Substitutions in a minibinder against the toxin CcdB

The target was the toxin CcdB from Microvirga.

Target sequence: MAQFDVYAGIGRTKGYVVDLQSGLLDRLAARVVAPMIPSDNAAIISGLTPLVRFKGDEFLLLTYQLASVPARELQRPIGSLASDQDAIKRALDILFLGF

Starting minibinder: SNNVSFEELMKAFIEALERVRQAVIESYGEEAKKEIESPEGLLDAFGVDAEKLKEIKSKEDLLKFMKDIRDESFDLLVMVLAQILSILNQ

Structure prediction before any mutation:
């Protein structure tokens, strides 16, 4: 598993999640993920919900819906958003600047 | 989140730092243990001003401190966030 890898079928959700967790400490049992929602299914909030293209479709990353998942559930990545990491990191900056 | 008391959030934050510290020791061995003997030592190793821990008295102070963490290391931020969320979800 690598930072910004994408997974399907995590928990009981039908959508995708992007793994935001650092690769520096592989032994951490919990990883932080953000949901990826089709771009027409959620409102765009400038900078906070980055728009990304994945497997030919457009998604919004809902960085205000971060969740912790057990690392053992993140076993079979289906792709990566590493090329979008600057936008993802800016979204987290905006999240903390809101308060 | 907004539904958690400052006391609960601060307790989760300190426990999160401890979990990250233990994971560093487990990943990098006895040399890391000597350098990171406390949560403050972990913060110092990542370039975060550990003396500010004593100054956190509110949720607002904690959010500012987490921004300090983010400014020094995105990796430390996401490691700590994962543990906070895990702890509060229990």

All structures and binding outcomes here were computed predictions about the interface, and none was measured in an experiment.

The first trial was Y28F in binder helix 1, where the tyrosine lay against target L25 and hydrogen-bonded to the backbone of target L24. Predicted binding was essentially unchanged, and the starting design stayed. Phenylalanine kept the L25 contact but lost the hydrogen bond, perhaps offset by a new salt bridge from binder E26 to target R27.

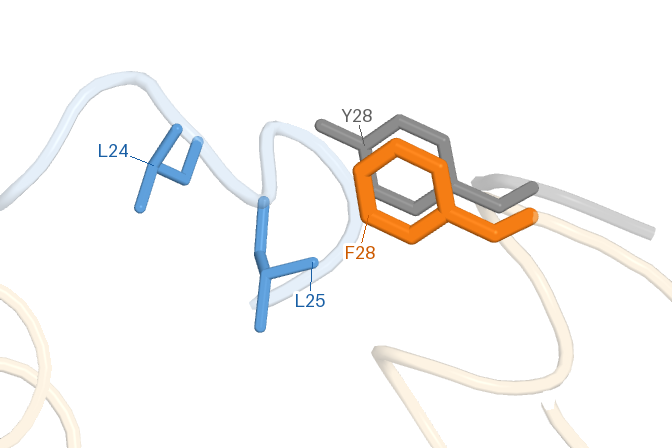
Y28F beside target L24 and L25, with the old side chain gray, the new one orange and target residues blue. Dashes in these pictures mark polar contacts in a single prediction; some don't hold up in repeat predictions, and the text doesn't count them.

Trial 2 made L85F in helix 6, replacing a leucine that touched target L66 and A67. The variant ranked lower and could not be placed reliably on the target. The rigid ring may have been too bulky for that spot.

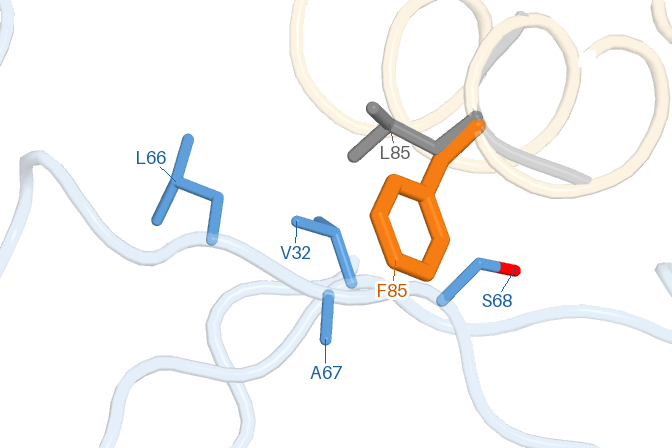
L85F with target V32, L66, A67 and S68.

Trial 3 combined V24M in helix 1 with A82W in helix 6. The valine touched target L25, while the alanine sat against target R31 and V32 and made a backbone hydrogen bond to S68. Predicted binding was weaker. No dependable pose emerged, and this trial alone could not separate the substitutions.

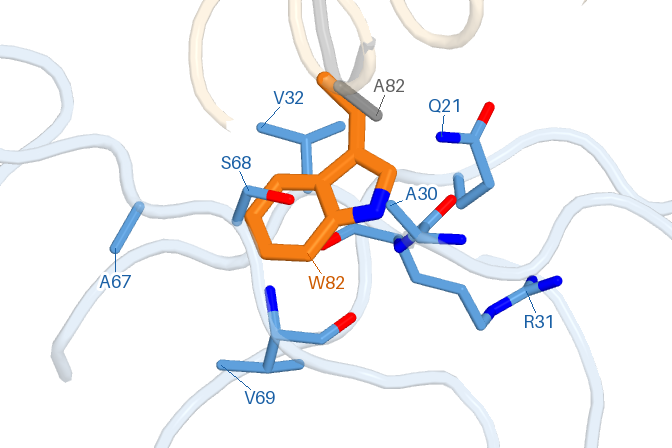
A82W with target residues including R31, V32 and S68.

Trial 4 tested V24M alone, at its contact with target L25. It ranked level with the starting design and was not kept. Methionine still touched L25, and its being tolerated pointed to A82W as the likely problem in the pair.

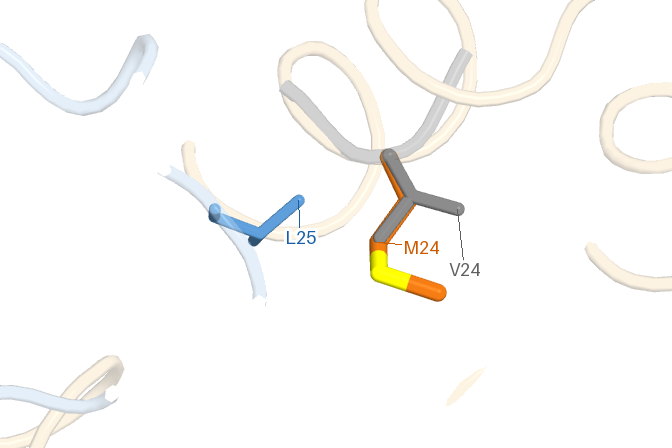
V24M next to target L25.

In trial 5, A82M replaced the same alanine next to target R31, V32 and S68. The modelled interaction got weaker, with an uncertain pose. Together with the tryptophan result, this suggested that the helix ran too close to the target here for a large side chain.

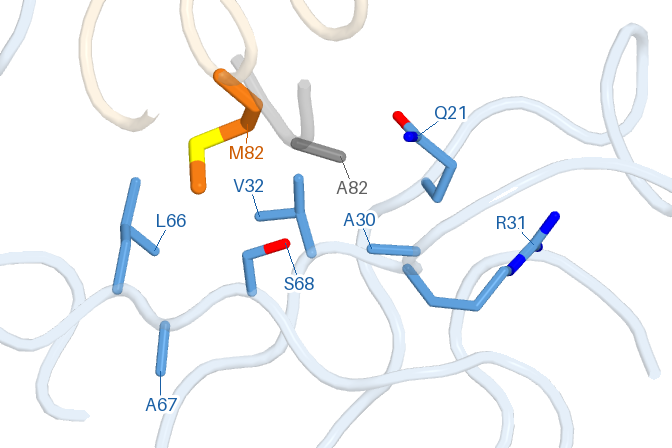
A82M near target A30, R31, V32 and S68.

Trial 6 was V78I in helix 6. The valine nestled among target L20, Q21, S22 and V32, with a backbone hydrogen bond to Q21. The substitution was predicted to impair binding. Its contacts could not be established, but the site may have lacked room for even one more carbon.

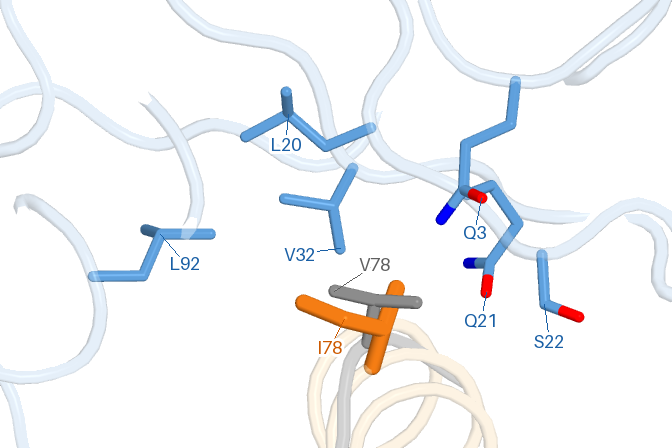
V78I among target L20, Q21, S22 and V32.

Trial 7 put R70P into helix 5, where the arginine formed a salt bridge with target D93. This design ranked lower and had no trustworthy pose. Proline cannot pair with an acidic group and tends to disrupt helices, and either effect could have been responsible.

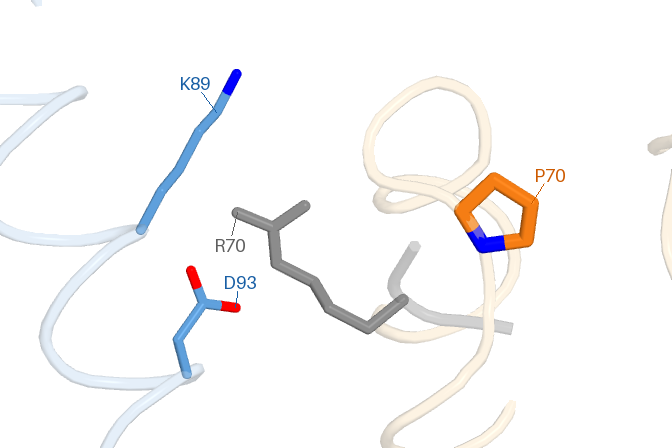
R70P with target K89 and D93.

Trial 8, L77V, changed a helix 6 leucine resting on target F96. Predicted binding weakened, and the placement became unclear. Valine is shorter and less suited to helices, so it may have supported that contact poorly.

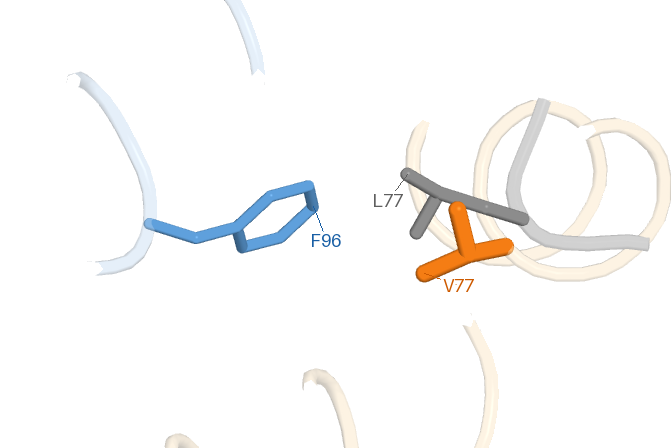
L77V beside target F96.

Trial 9 introduced M79W in helix 6. The methionine touched target S22, L25 and L28 and made a backbone hydrogen bond to Q21. Predicted binding was much stronger, making this the best design so far. Tryptophan hydrogen-bonded to target Q21 and lay against Q21, L28, A30 and V32, plausibly helped by a broad ring that also carries a hydrogen bond donor.

The pose also shifted, so the gain may have extended beyond that ring. Binder L9, S27 and Y28 picked up target F99, L28 and R27, respectively. Meanwhile, binder A23 and V24 lost their packing against target L28 and L25, and binder Y28 lost its hydrogen bond to target L24.

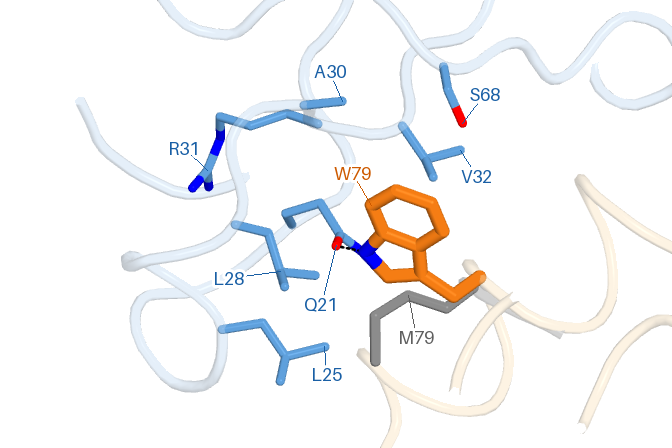
M79W with target Q21, L28, A30 and V32, the old binder overlaid on the new pose.

Working from that design, trial 10 made W79H, replacing the ring that contacted target Q21, L28, A30 and V32. It ranked far lower, without a credible pose. Histidine can also donate a hydrogen bond, but it is smaller and more polar, and probably suited this largely nonpolar patch less well than tryptophan or methionine.

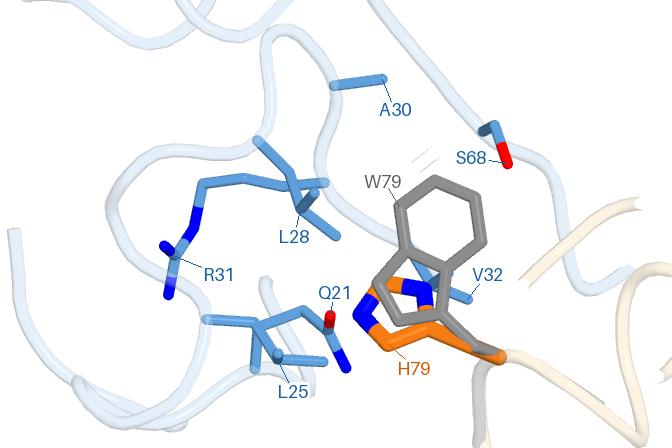
W79H near target Q21, L28, A30 and V32.

Trial 11 paired F46Q in helix 3 with D75M in helix 6. The phenylalanine covered target L24 and L25. The aspartate touched target S22 and L25, hydrogen-bonding to both the side chain and backbone of S22. The modelled interaction got much weaker, and no reliable contacts could be read. Lost nonpolar cover, lost hydrogen bonds or both could have explained it.

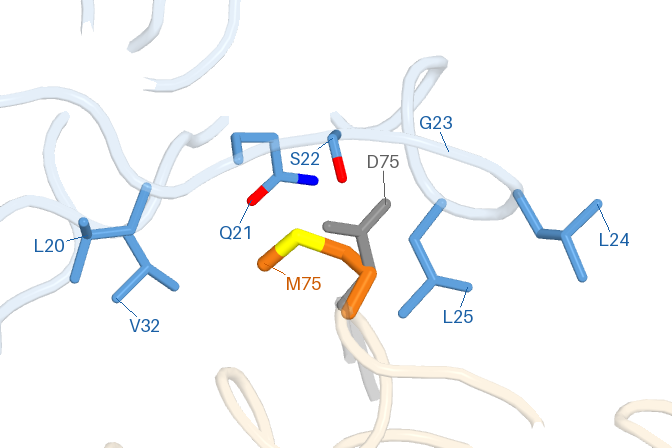
D75M with target residues including S22, L24 and L25.

Trial 12 was A23L in helix 1, where the alanine now only grazed target L28. It was predicted to improve binding and joined W79 in the best design so far. Leucine also just brushed L28, so its own contacts did not explain the gain. Binder D75 newly touched target L24 and binder W79 reached target R31, suggesting a small adjustment in fit.

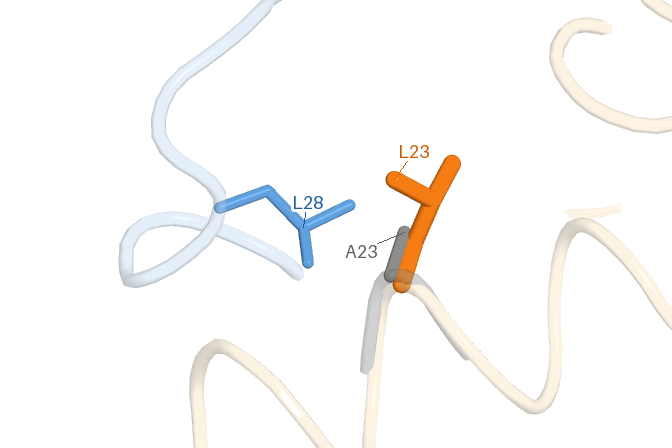
A23L beside target L28.

Trial 13 combined R70H, at the salt bridge to target D93, with L81W, at a helix 6 contact with target F96. Predicted binding was far weaker, and the pose was unresolved. Histidine is short and mostly uncharged, and tryptophan may have crowded the surface around F96, but neither substitution was tested alone.

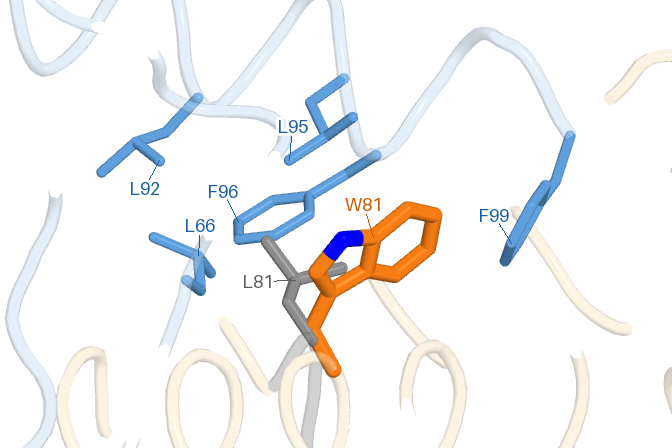
L81W among target L66, L92, L95, F96 and F99.

In trial 14, L77F replaced another binder leucine lying on target F96. The variant ranked lower. The ring still met F96, binder L81 gained target F99, and binder D75 gained target L25 and a hydrogen bond to the L24 backbone, but binder K67 lost target L97. Added contacts were thus no guide to the outcome. Since valine also ranked lower, leucine's shape seemed to matter.

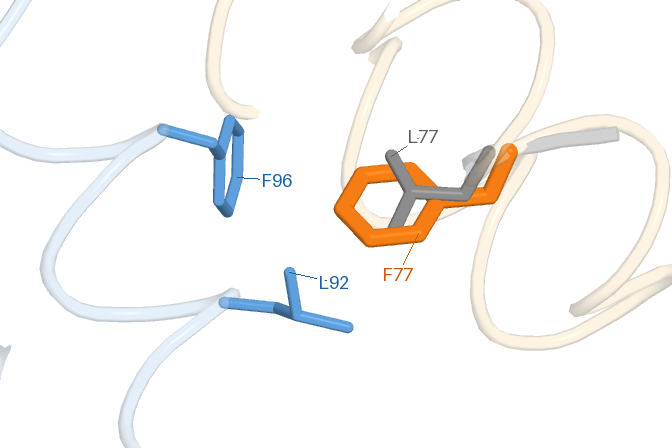
L77F with target L92 and F96.

Trial 15 made Q22K at a helix 1 position with no consistent target contact. Predicted binding stayed about the same, and the substitution was left out. Lysine found no lasting partner either, which probably explained the indifference.

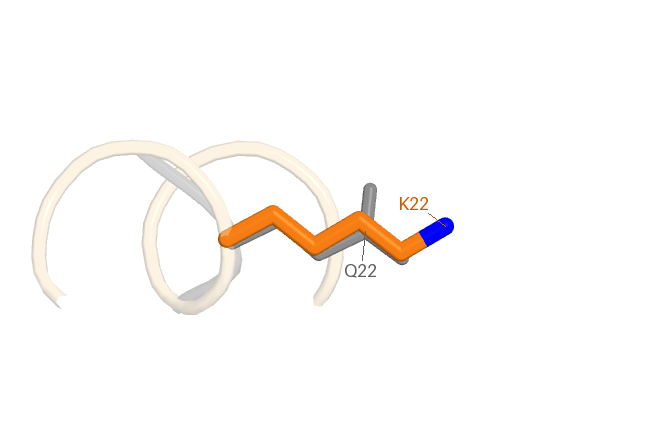
Q22K, with no target residue near enough to draw.

Trial 16 joined M10K in helix 1 with W79M. Binder M10 had no stable target contact, while W79 hydrogen-bonded to target Q21 and touched L28, A30, R31, V32 and S68. The variant was predicted to bind much more tightly and became the best design so far. K10 made no steady contact, and M79 lay against target Q21 and L28. Binder L23 now reached target A29 and A30, and binder E26 reached A29, while binder F46 and D75 lost target L24.

This reversed the substitution that had helped so much in trial 9, but in a different background. Perhaps, with L23 present, the slimmer methionine let helix 1 settle against the target. K10 could also have acted indirectly, so neither substitution could take the credit alone.

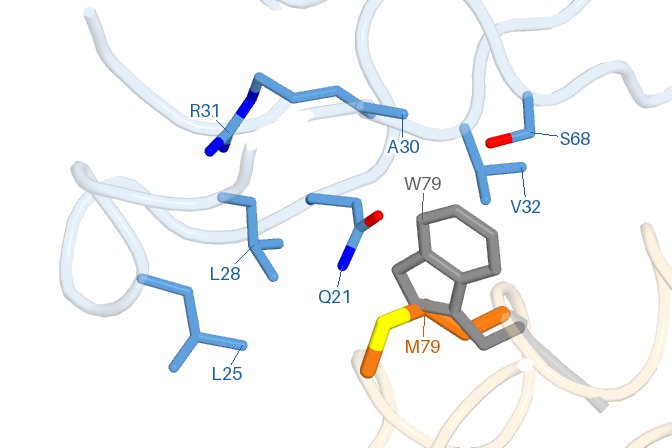
W79M with target residues including Q21, L28 and A30.

Trial 17 made S58T in a binder loop and L63K in helix 5. The serine had no regular target partner, and the leucine touched target F96 and L97. The ranking hardly moved, so neither was kept. T58 likewise lacked a partner, while K63 lay along target L97 and F99 and hydrogen-bonded to their backbones, possibly compensating for the lost F96 contact.

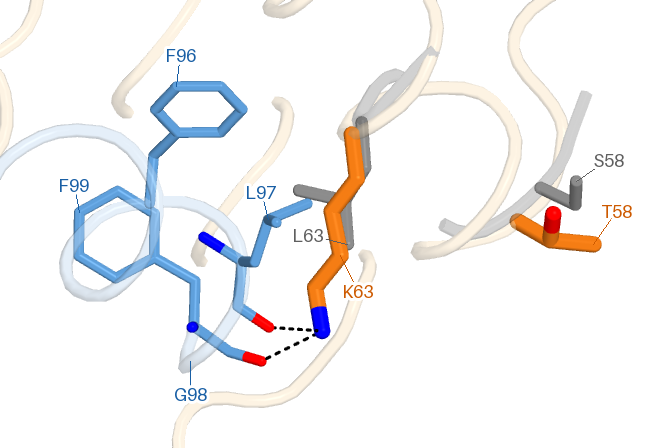
L63K and S58T with target F96, L97, G98 and F99.

Trial 18 was V78W, at the valine seated against target L20, Q21 and V32. The modelled interaction became far weaker, with no convincing placement. As with isoleucine, a lack of room was the likely cause.

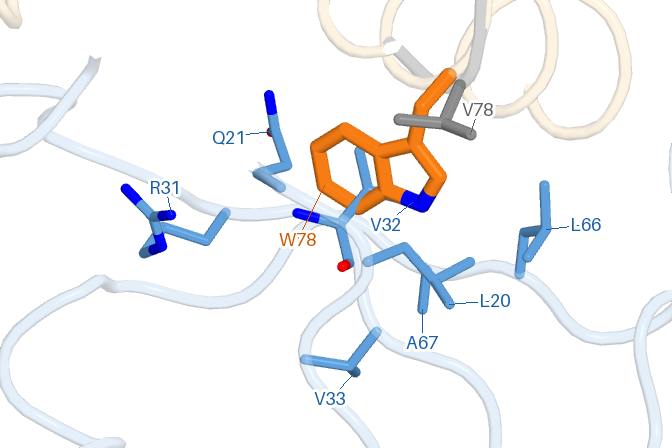
V78W near target L20, Q21 and V32.

The best design overall came from trial 16 and differed from the start only by M10K and A23L. It ranked far higher than the start, with a confidently predicted interface.

Final sequence: SNNVSFEELKKAFIEALERVRQLVIESYGEEAKKEIESPEGLLDAFGVDAEKLKEIKSKEDLLKFMKDIRDESFDLLVMVLAQILSILNQ

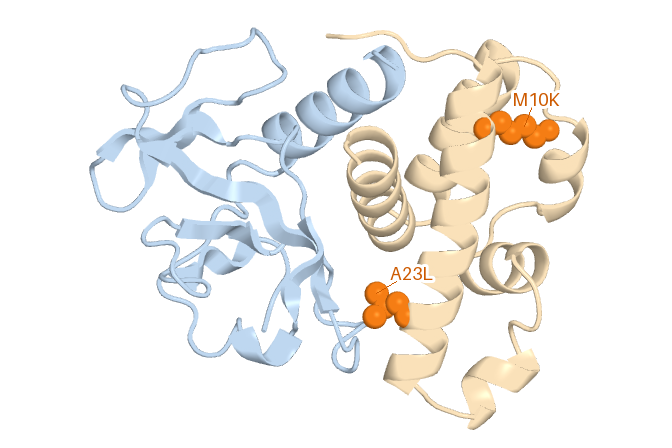
The final complex, with the target pale blue, the binder pale orange and side chains that differ from the start as orange spheres.

Against this target, the predictions favored a mostly nonpolar helix 6 with closely fitted side chains. That meant small binder residues, V78 and A82, against target V32, and F74 against target L20, K89 and L92. Leucines at binder 77, 81 and 85 together covered the patch around target L66, F96 and F99, with binder L63, M66 and K67 also on F96. The main polar links ran from binder R70 to target D93 and from binder D75 to target Q21 and S22.

Binder position 79 suited methionine or tryptophan, depending on background. The top-ranked combination had M79 with K10 and L23, the leucine touching target A29 and A30. The predictions argued against extra bulk at binder 78, 82 and 85, valine or phenylalanine at 77, histidine at 79 and proline at 70. The evidence against F46Q, D75M, R70H and L81W came only from paired substitutions.